User: The target is a bacterial addiction module toxin of the RelE/StbE family.

Target sequence: MDKVTKALKALNEYERKVAKLILEKIIRKDFSNLDIKKLKSREDIFRIRKGKIRIIYRIDKKGEVFILTIERRSDKTYKGL

Starting antibody Fv: VH: QVQLQESGPGLVAPSQSLSITCTVSGFSLVLLFINWVRQPPGKGLEWLGMIWLIDRPSYNSALKSRLSISKDNSKSQVFLKMNSLHTDDTARYYCARTNLGAMRYWGQGTTLTVSS VL: DIVLTQSPASLSASVGETVTITCRASGNLKNYFAWYQQKQGKSPQLLVYSVSNLLDGVPSRFSGSGSGTQYSLKINSLQPEDFGSYYCQHSNTYRWTFGGGTKLEIK

In silico complex, binder last:
Amino acid sequence: MDKVTKALKALNEYERKVAKLILEKIIRKDFSNLDIKKLKSREDIFRIRKGKIRIIYRIDKKGEVFILTIERRSDKTYKGL
Amino acid sequence: QVQLQESGPGLVAPSQSLSITCTVSGFSLVLLFINWVRQPPGKGLEWLGMIWLIDRPSYNSALKSRLSISKDNSKSQVFLKMNSLHTDDTARYYCARTNLGAMRYWGQGTTLTVSS
Amino acid sequence: DIVLTQSPASLSASVGETVTITCRASGNLKNYFAWYQQKQGKSPQLLVYSVSNLLDGVPSRFSGSGSGTQYSLKINSLQPEDFGSYYCQHSNTYRWTFGGGTKLEIK
């Protein structure tokens, strides 16, 4: 099972629906109504947030999308931040 | 490099079932829609359906009662199953991978002939 | 389901001519729209995505335009390699459709 599938299975049903919506929008290049920020020091890496869900992804020059992380905000408690 | 390859039975009798396999290499299935498209001899392209890793398949509404799309991520394969074949189902069957919101990468296709 | 009406169904033209293929949708596509080229005996190939963006390697003599329910593909100064079939396609919903196709033949 790949990294993205594992991350999605760790979410509850509502959170998974939100994450799927974000992933679909990224793949379709439909960025309207998304909270997107470019990560500093990298022109090709972006973060999208919606509710408790955060997705970090990279787009290469050919338009291929690489999902780097899918996280729930509650995961911050583990790191003491 | 992304590669897609279709394999199927070639010849099938009417009323029987079809199973065609799309083998995908060079990428993960998770982030992409995999589409099935067919083309009868001398005719246009017809979209059959698509599957995304974590969601139910979507189907051409006219054909959905006869279609089933599934996948096996461990083998990097996507399957098209079609029941109750007619001679009108004779066509070249393609699988195609989405990129840039469109079907960017195509297999070479496999021909299905439905004949008694 | 959104229906795409592509015209003309066939077209004869000479090398060096300019041609336009049109595609009309039964509903707003919100720019989820692409054009494909298919040469005889080959798989379809993506030409234009998101209405007007040429895929890398597609000659600049091709151009896509349109919005809403009306879309066009223009080919300036036809070359011998441009003859073949062309298809429009929408992806605005989870049920995608192709136009009926345009066969572009050498006159």

Reply: Every structure and effect on binding described here is a computed prediction, not a measurement.

User: Numbering each chain sequentially, what happens with VH L32→R and I54→F plus VL Y32→F and T93→P?

Reply: VH L32 has no steady contact, while VH I54 rests on target K20. VL Y32 lies against and hydrogen-bonds to target D30, and VL T93 grazes target R28. The mutant scores above the start and becomes the template.

VH R32 forms a salt bridge with target E64 and hydrogen-bonds to the target's V65 backbone, while VH F54 covers target L8, K20 and L23. VL P93 settles against target R28, which VL F32 only brushes. VH L31 gains contact with target V4, and VH L100 loosens from target G63. The charge pair and broader hydrophobic contact probably help, though no replacement is tested alone.

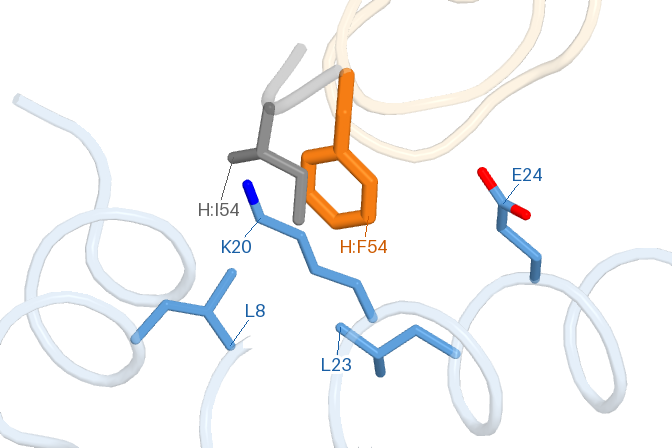
VH I54→F, with the old side chain gray, the new one orange, and target L8, K20, L23 and E24 blue. Each close-up shows one of several predicted models, with close polar atoms joined by dashes; the discussion ignores those that don't recur across predictions.

User: What about VH L31→G and L100→I?

Reply: VH L31 sits against target V4 and I67, and VH L100 skims target K29, K62 and G63. The predicted effect is strongly negative, so the template stays. No reliable binding pose emerges. Glycine may cost a hydrophobic contact and loosen CDR-H1, but the isoleucine could also contribute.

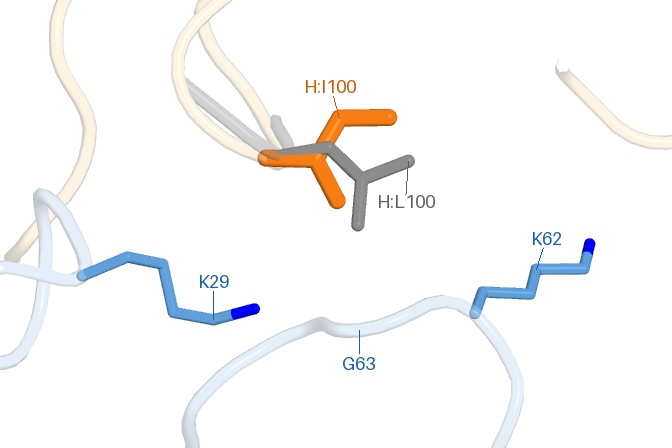
VH L100→I, overlaid on the template's pose beside target K29, K62 and G63.

User: How do VH V30→L, L31→I, L53→Y and R104→K fare?

Reply: VH V30 contacts target D2, VH L31 meets target V4 and I67, and VH L53 nestles against target L23, E24 and I27. VH R104 hydrogen-bonds to the target's K62 backbone. This mutant scores far below the template and cannot be placed with confidence. Tyrosine may be too bulky for the leucine's site, among other possible causes.

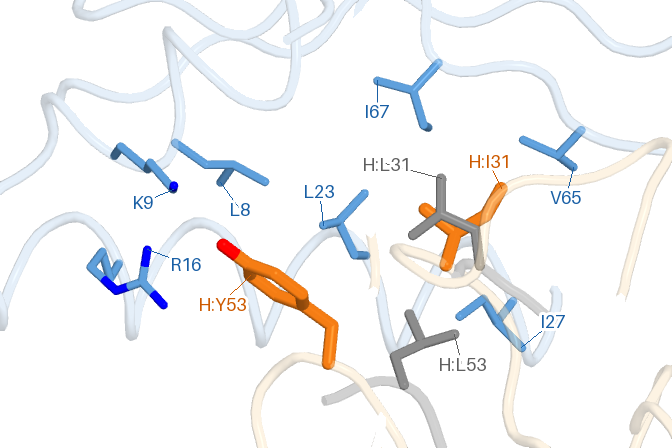
VH L31→I and L53→Y among target residues including L8, L23, I27 and I67.

User: And VH V30→I, R32→M, F33→K and L53→G?

Reply: VH V30 touches target D2, VH R32 bonds to target E64 and V65, VH F33 lies on target I27 and R28, and VH L53 covers target L23, E24 and I27. These replacements are expected to reduce affinity sharply. The pose is uncertain, plausibly because a salt bridge and hydrophobic side chains disappear together.

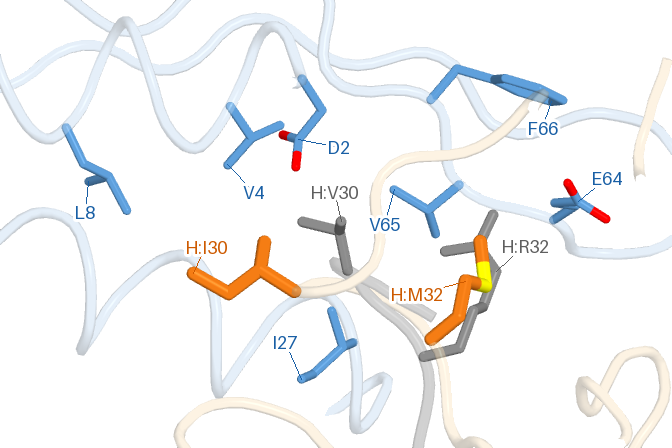
VH R32→M and V30→I with target residues including D2, V4, E64 and V65.

User: What do VH V30→T and I34→V do?

Reply: VH V30 leans on target D2, and VH I34 has no lasting contact. The mutant scores about level with the template, which is kept. VH T30 only grazes target D2, and VH V34 remains out of contact, suggesting that both positions tolerate modest changes.

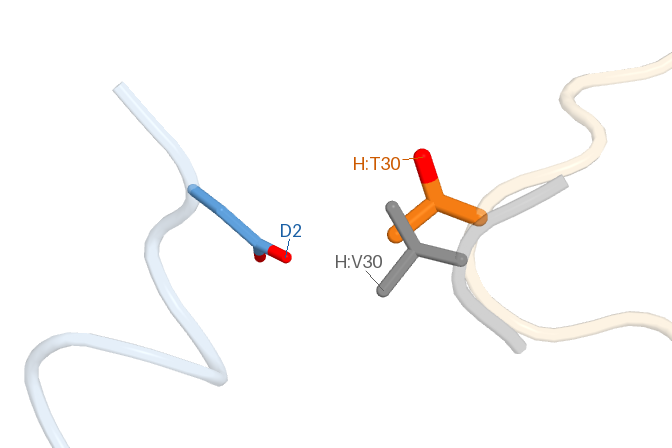
VH V30→T beside target D2.

User: What is predicted for VH F33→W and R56→L?

Reply: VH F33 rests on target I27 and R28, while VH R56 makes a salt bridge with target E24. The pair is predicted to destabilize the complex greatly, leaving no dependable pose. Leucine cannot keep the charge pair and tryptophan may crowd the helix; either could be responsible.

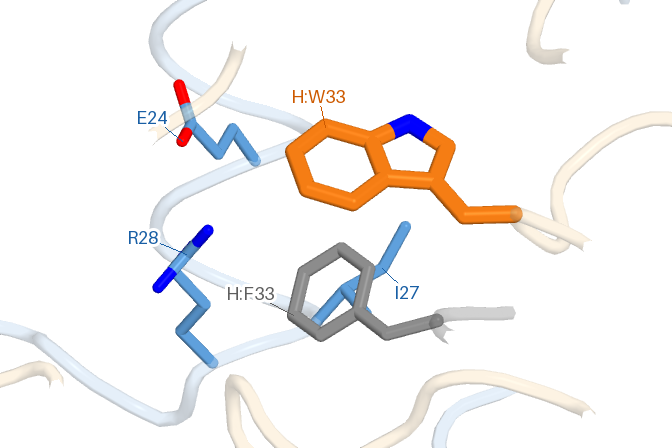
VH F33→W near target E24, I27 and R28.

User: Consider VH F33→I and W52→R with VL N92→D and R95→P.

Reply: VH F33 contacts target I27 and R28, and VH W52 lies against target E24. Neither VL residue has a steady partner. The predicted effect is roughly neutral, and the template stands. VH R52 gains a salt bridge with target E24, but VH I33 only skims target I27 and R28. VL P93 loses its hold on target R28, VL D92 just reaches that residue, and VL P95 contacts nothing steadily. Gains and losses may cancel.

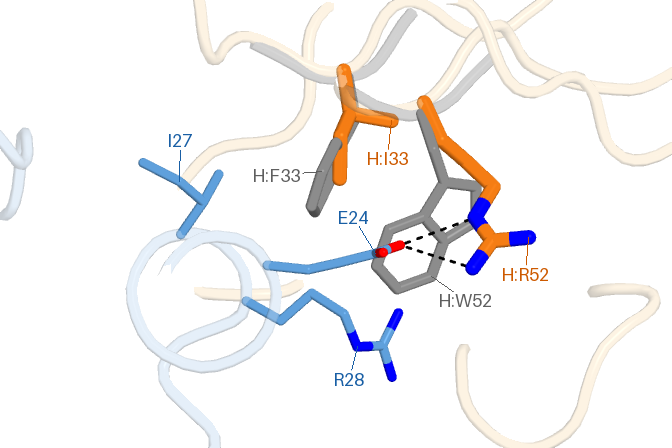
VH F33→I and W52→R with target E24, I27 and R28.

User: How about VH F33→S, F54→L and L100→P with VL F32→W?

Reply: VH F33 covers target I27 and R28, and VH F54 covers target L8, K20 and L23. VH L100 brushes target K29, K62 and G63, and VL F32 brushes target R28. The mutant scores far below the template. With no trustworthy pose, the cause is unclear, though losing both VH aromatic rings probably shrinks the buried surface.

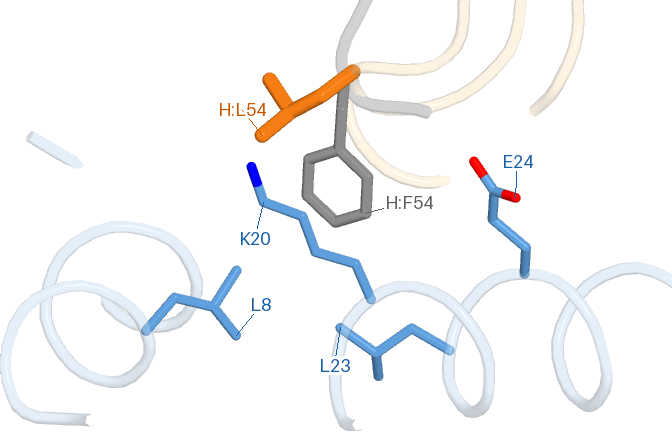
VH F54→L, overlaid on the template's pose with target L8, K20, L23 and E24.

User: What follows from VH L31→G, L100→K and R104→K with VL P93→Y?

Reply: VH L31 meets target V4 and I67, VH L100 grazes target K29, K62 and G63, and VH R104 bonds to the target's K62 backbone. VL P93 rests on target R28. A large reduction in affinity is expected, and the binder finds no convincing position. Glycine again removes a hydrophobic contact, and VH K100 might be repelled by the target's lysines.

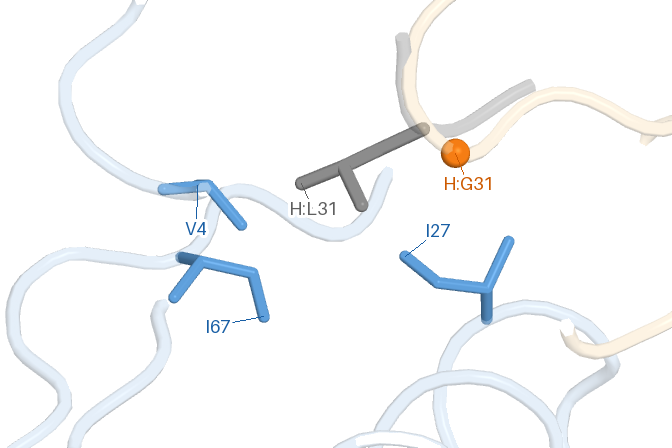
VH L31→G, superimposed on the template's pose near target V4, I27 and I67.

User: And VH V30→N, W52→Q, F54→Q and R104→E?

Reply: VH V30 touches target D2, VH W52 touches target E24, and VH F54 spans target L8, K20 and L23. VH R104 donates a hydrogen bond to the target's K62 backbone. The predicted effect is heavily negative, with the pose unresolved. Glutamine likely suits the target's leucines poorly, and glutamate cannot donate that backbone bond.

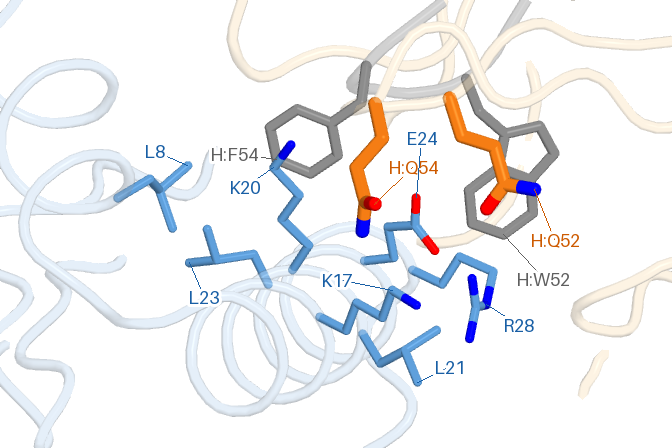
VH F54→Q and W52→Q amid target residues including L8, K20, L23 and E24.

User: What happens with VH F33→Y and L53→A?

Reply: VH F33 lies on target I27 and R28, and VH L53 on target L23, E24 and I27. This mutant scores below the template and is dropped. VH Y33 keeps the contact with target I27, but VH A53 has no steady partner. Alanine is probably too short to reach the helix, though the tyrosine may share the blame.

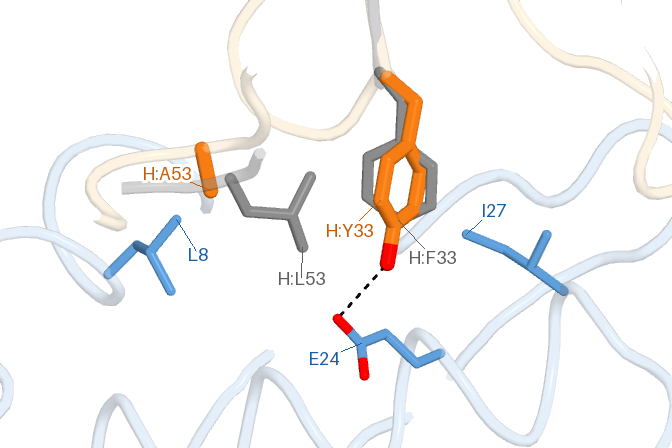
VH F33→Y and L53→A near target L8, E24 and I27, with the template overlaid on the mutant's pose.

User: What about VH F33→I with VL N92→G?

Reply: VH F33 contacts target I27 and R28, whereas VL N92 has no consistent contact. The pair is predicted to stabilize the complex, making this mutant the template. VH I33 sits against target I27, VL G92 brushes target R28, and VL P93 slips off that arginine. These contacts do not readily explain the gain; a compact hydrophobic side chain or a more flexible CDR-L3 may ease the fit.

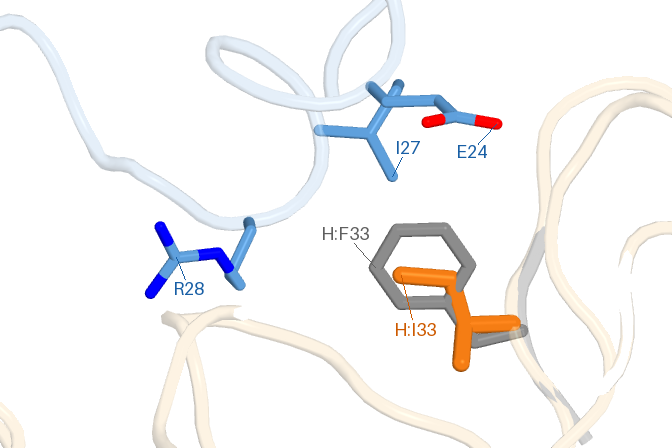
VH F33→I beside target E24, I27 and R28.

User: How do VH L53→F, L100→V and G101→D fare with VL G92→E?

Reply: VH L53 covers target L23, E24 and I27. The other contacts are faint: VH L100 with target K29, K62 and G63, VH G101 with target R28 and K29, and VL G92 with target R28. The mutant scores far below the template.

VH F53 and VL E92 keep their predecessors' partners, VH V100 grazes only target K29, and VH D101 has no steady contact. Elsewhere, VH I33 loses target I27, VH N99 loses its hydrogen bond to target E64, and VL F32 loses its contact with target D30. Such scattered losses suggest that the loops shift.

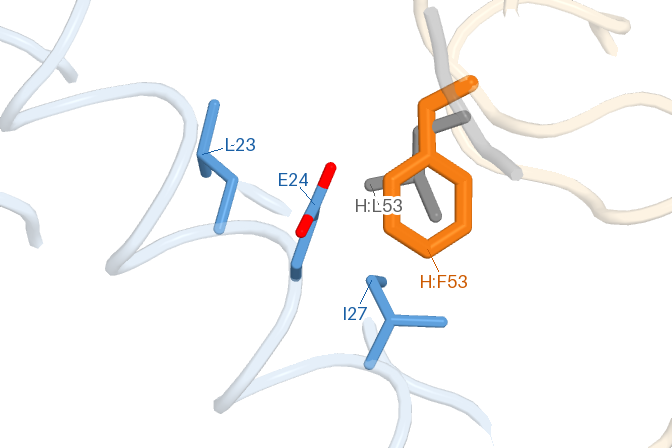
VH L53→F with target L23, E24 and I27.

User: What do VH W52→R and VL L29→V do?

Reply: VH W52 rests against target E24 and R28, and VL L29 has no steady contact. The replacements are expected to enhance affinity, and both enter the template. VH R52 forms a salt bridge with target E24, VL V29 stays out of contact, and VH R56 now lies near the like-charged target K20. The salt bridge plausibly helps, although it also appears in an earlier neutral mutant, where other replacements may offset it.

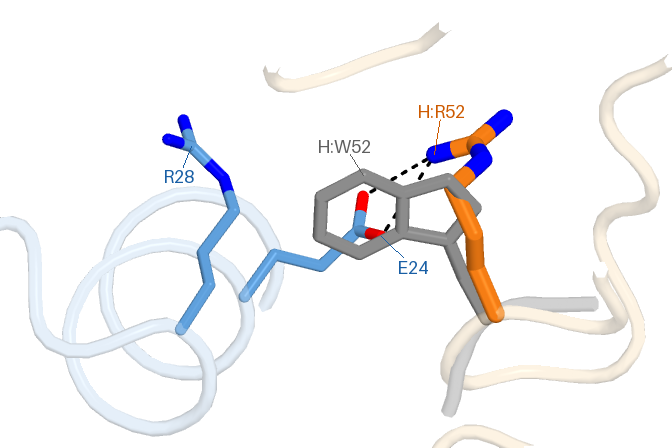
VH W52→R beside target E24 and R28.

User: And VH R32→Y with N99→G?

Reply: VH R32 pairs with target E64 and bonds to the target's V65 backbone, while VH N99 hydrogen-bonds to the same glutamate. The mutant is predicted to destabilize the complex severely, so the template stays.

VH Y32 merely brushes target F66, and VH G99 hardly reaches target E64. That glutamate instead contacts VH L100, bonding to its backbone, and forms a salt bridge with VH R104, which releases target K62. VH I33 loses target I27, and VH R56 moves away from target K20. The rearranged contacts apparently cannot substitute for the original network.

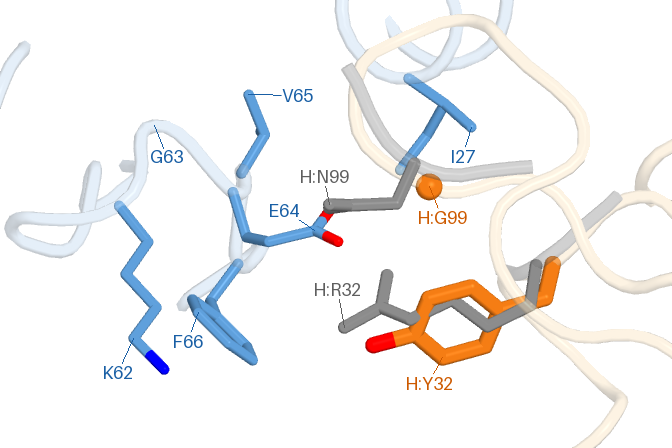
VH R32→Y and N99→G with target residues including K62, E64, V65 and F66.

User: Which design is best overall?

Reply: The current template, which scores far above the start and has a confidently predicted interface. It carries VH L32→R, F33→I, W52→R and I54→F, plus VL L29→V, Y32→F, N92→G and T93→P.

Its sequence: VH: QVQLQESGPGLVAPSQSLSITCTVSGFSLVLRIINWVRQPPGKGLEWLGMIRLFDRPSYNSALKSRLSISKDNSKSQVFLKMNSLHTDDTARYYCARTNLGAMRYWGQGTTLTVSS VL: DIVLTQSPASLSASVGETVTITCRASGNVKNFFAWYQQKQGKSPQLLVYSVSNLLDGVPSRFSGSGSGTQYSLKINSLQPEDFGSYYCQHSGPYRWTFGGGTKLEIK

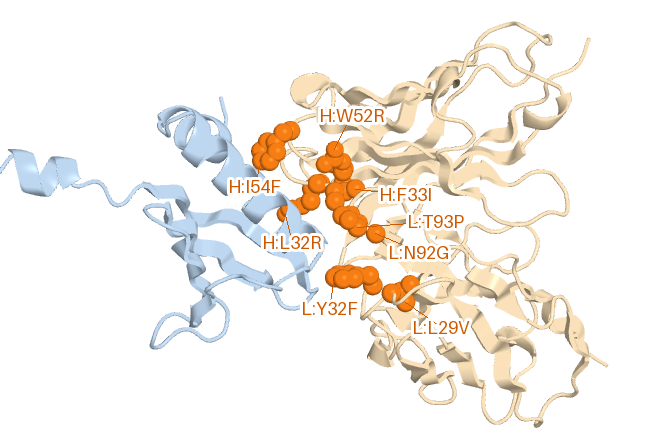
The whole final complex, with the target pale blue, the binder pale orange and side chains that differ from the start as orange spheres.

User: What does this target want from a binder?

Reply: The predictions favor a hydrophobic center flanked by arginines, though replacements always come in groups, so individual roles are inferred. The center uses aliphatic VH L31 on target V4 and I67, VH I33 on target I27 and VH L53 on target L23 and I27, with aromatic VH F54 across target L8, K20 and L23.

Two target glutamates call for positive charges and hydrogen-bond donors. Target E24 pairs with VH R52 and R56, and target E64 with VH R32 and R97, supported by VH N99. At the edges of the best design, VH R104 bonds to the target's K62 backbone, VL F32 rests on target D30, and VL P93 again meets target R28.

The predictions disfavor combinations that strip side chains from VH 31 or 53, make VH 33 or 54 polar, enlarge VH 33 or 53, or remove the arginines at VH 32, 56 or 104.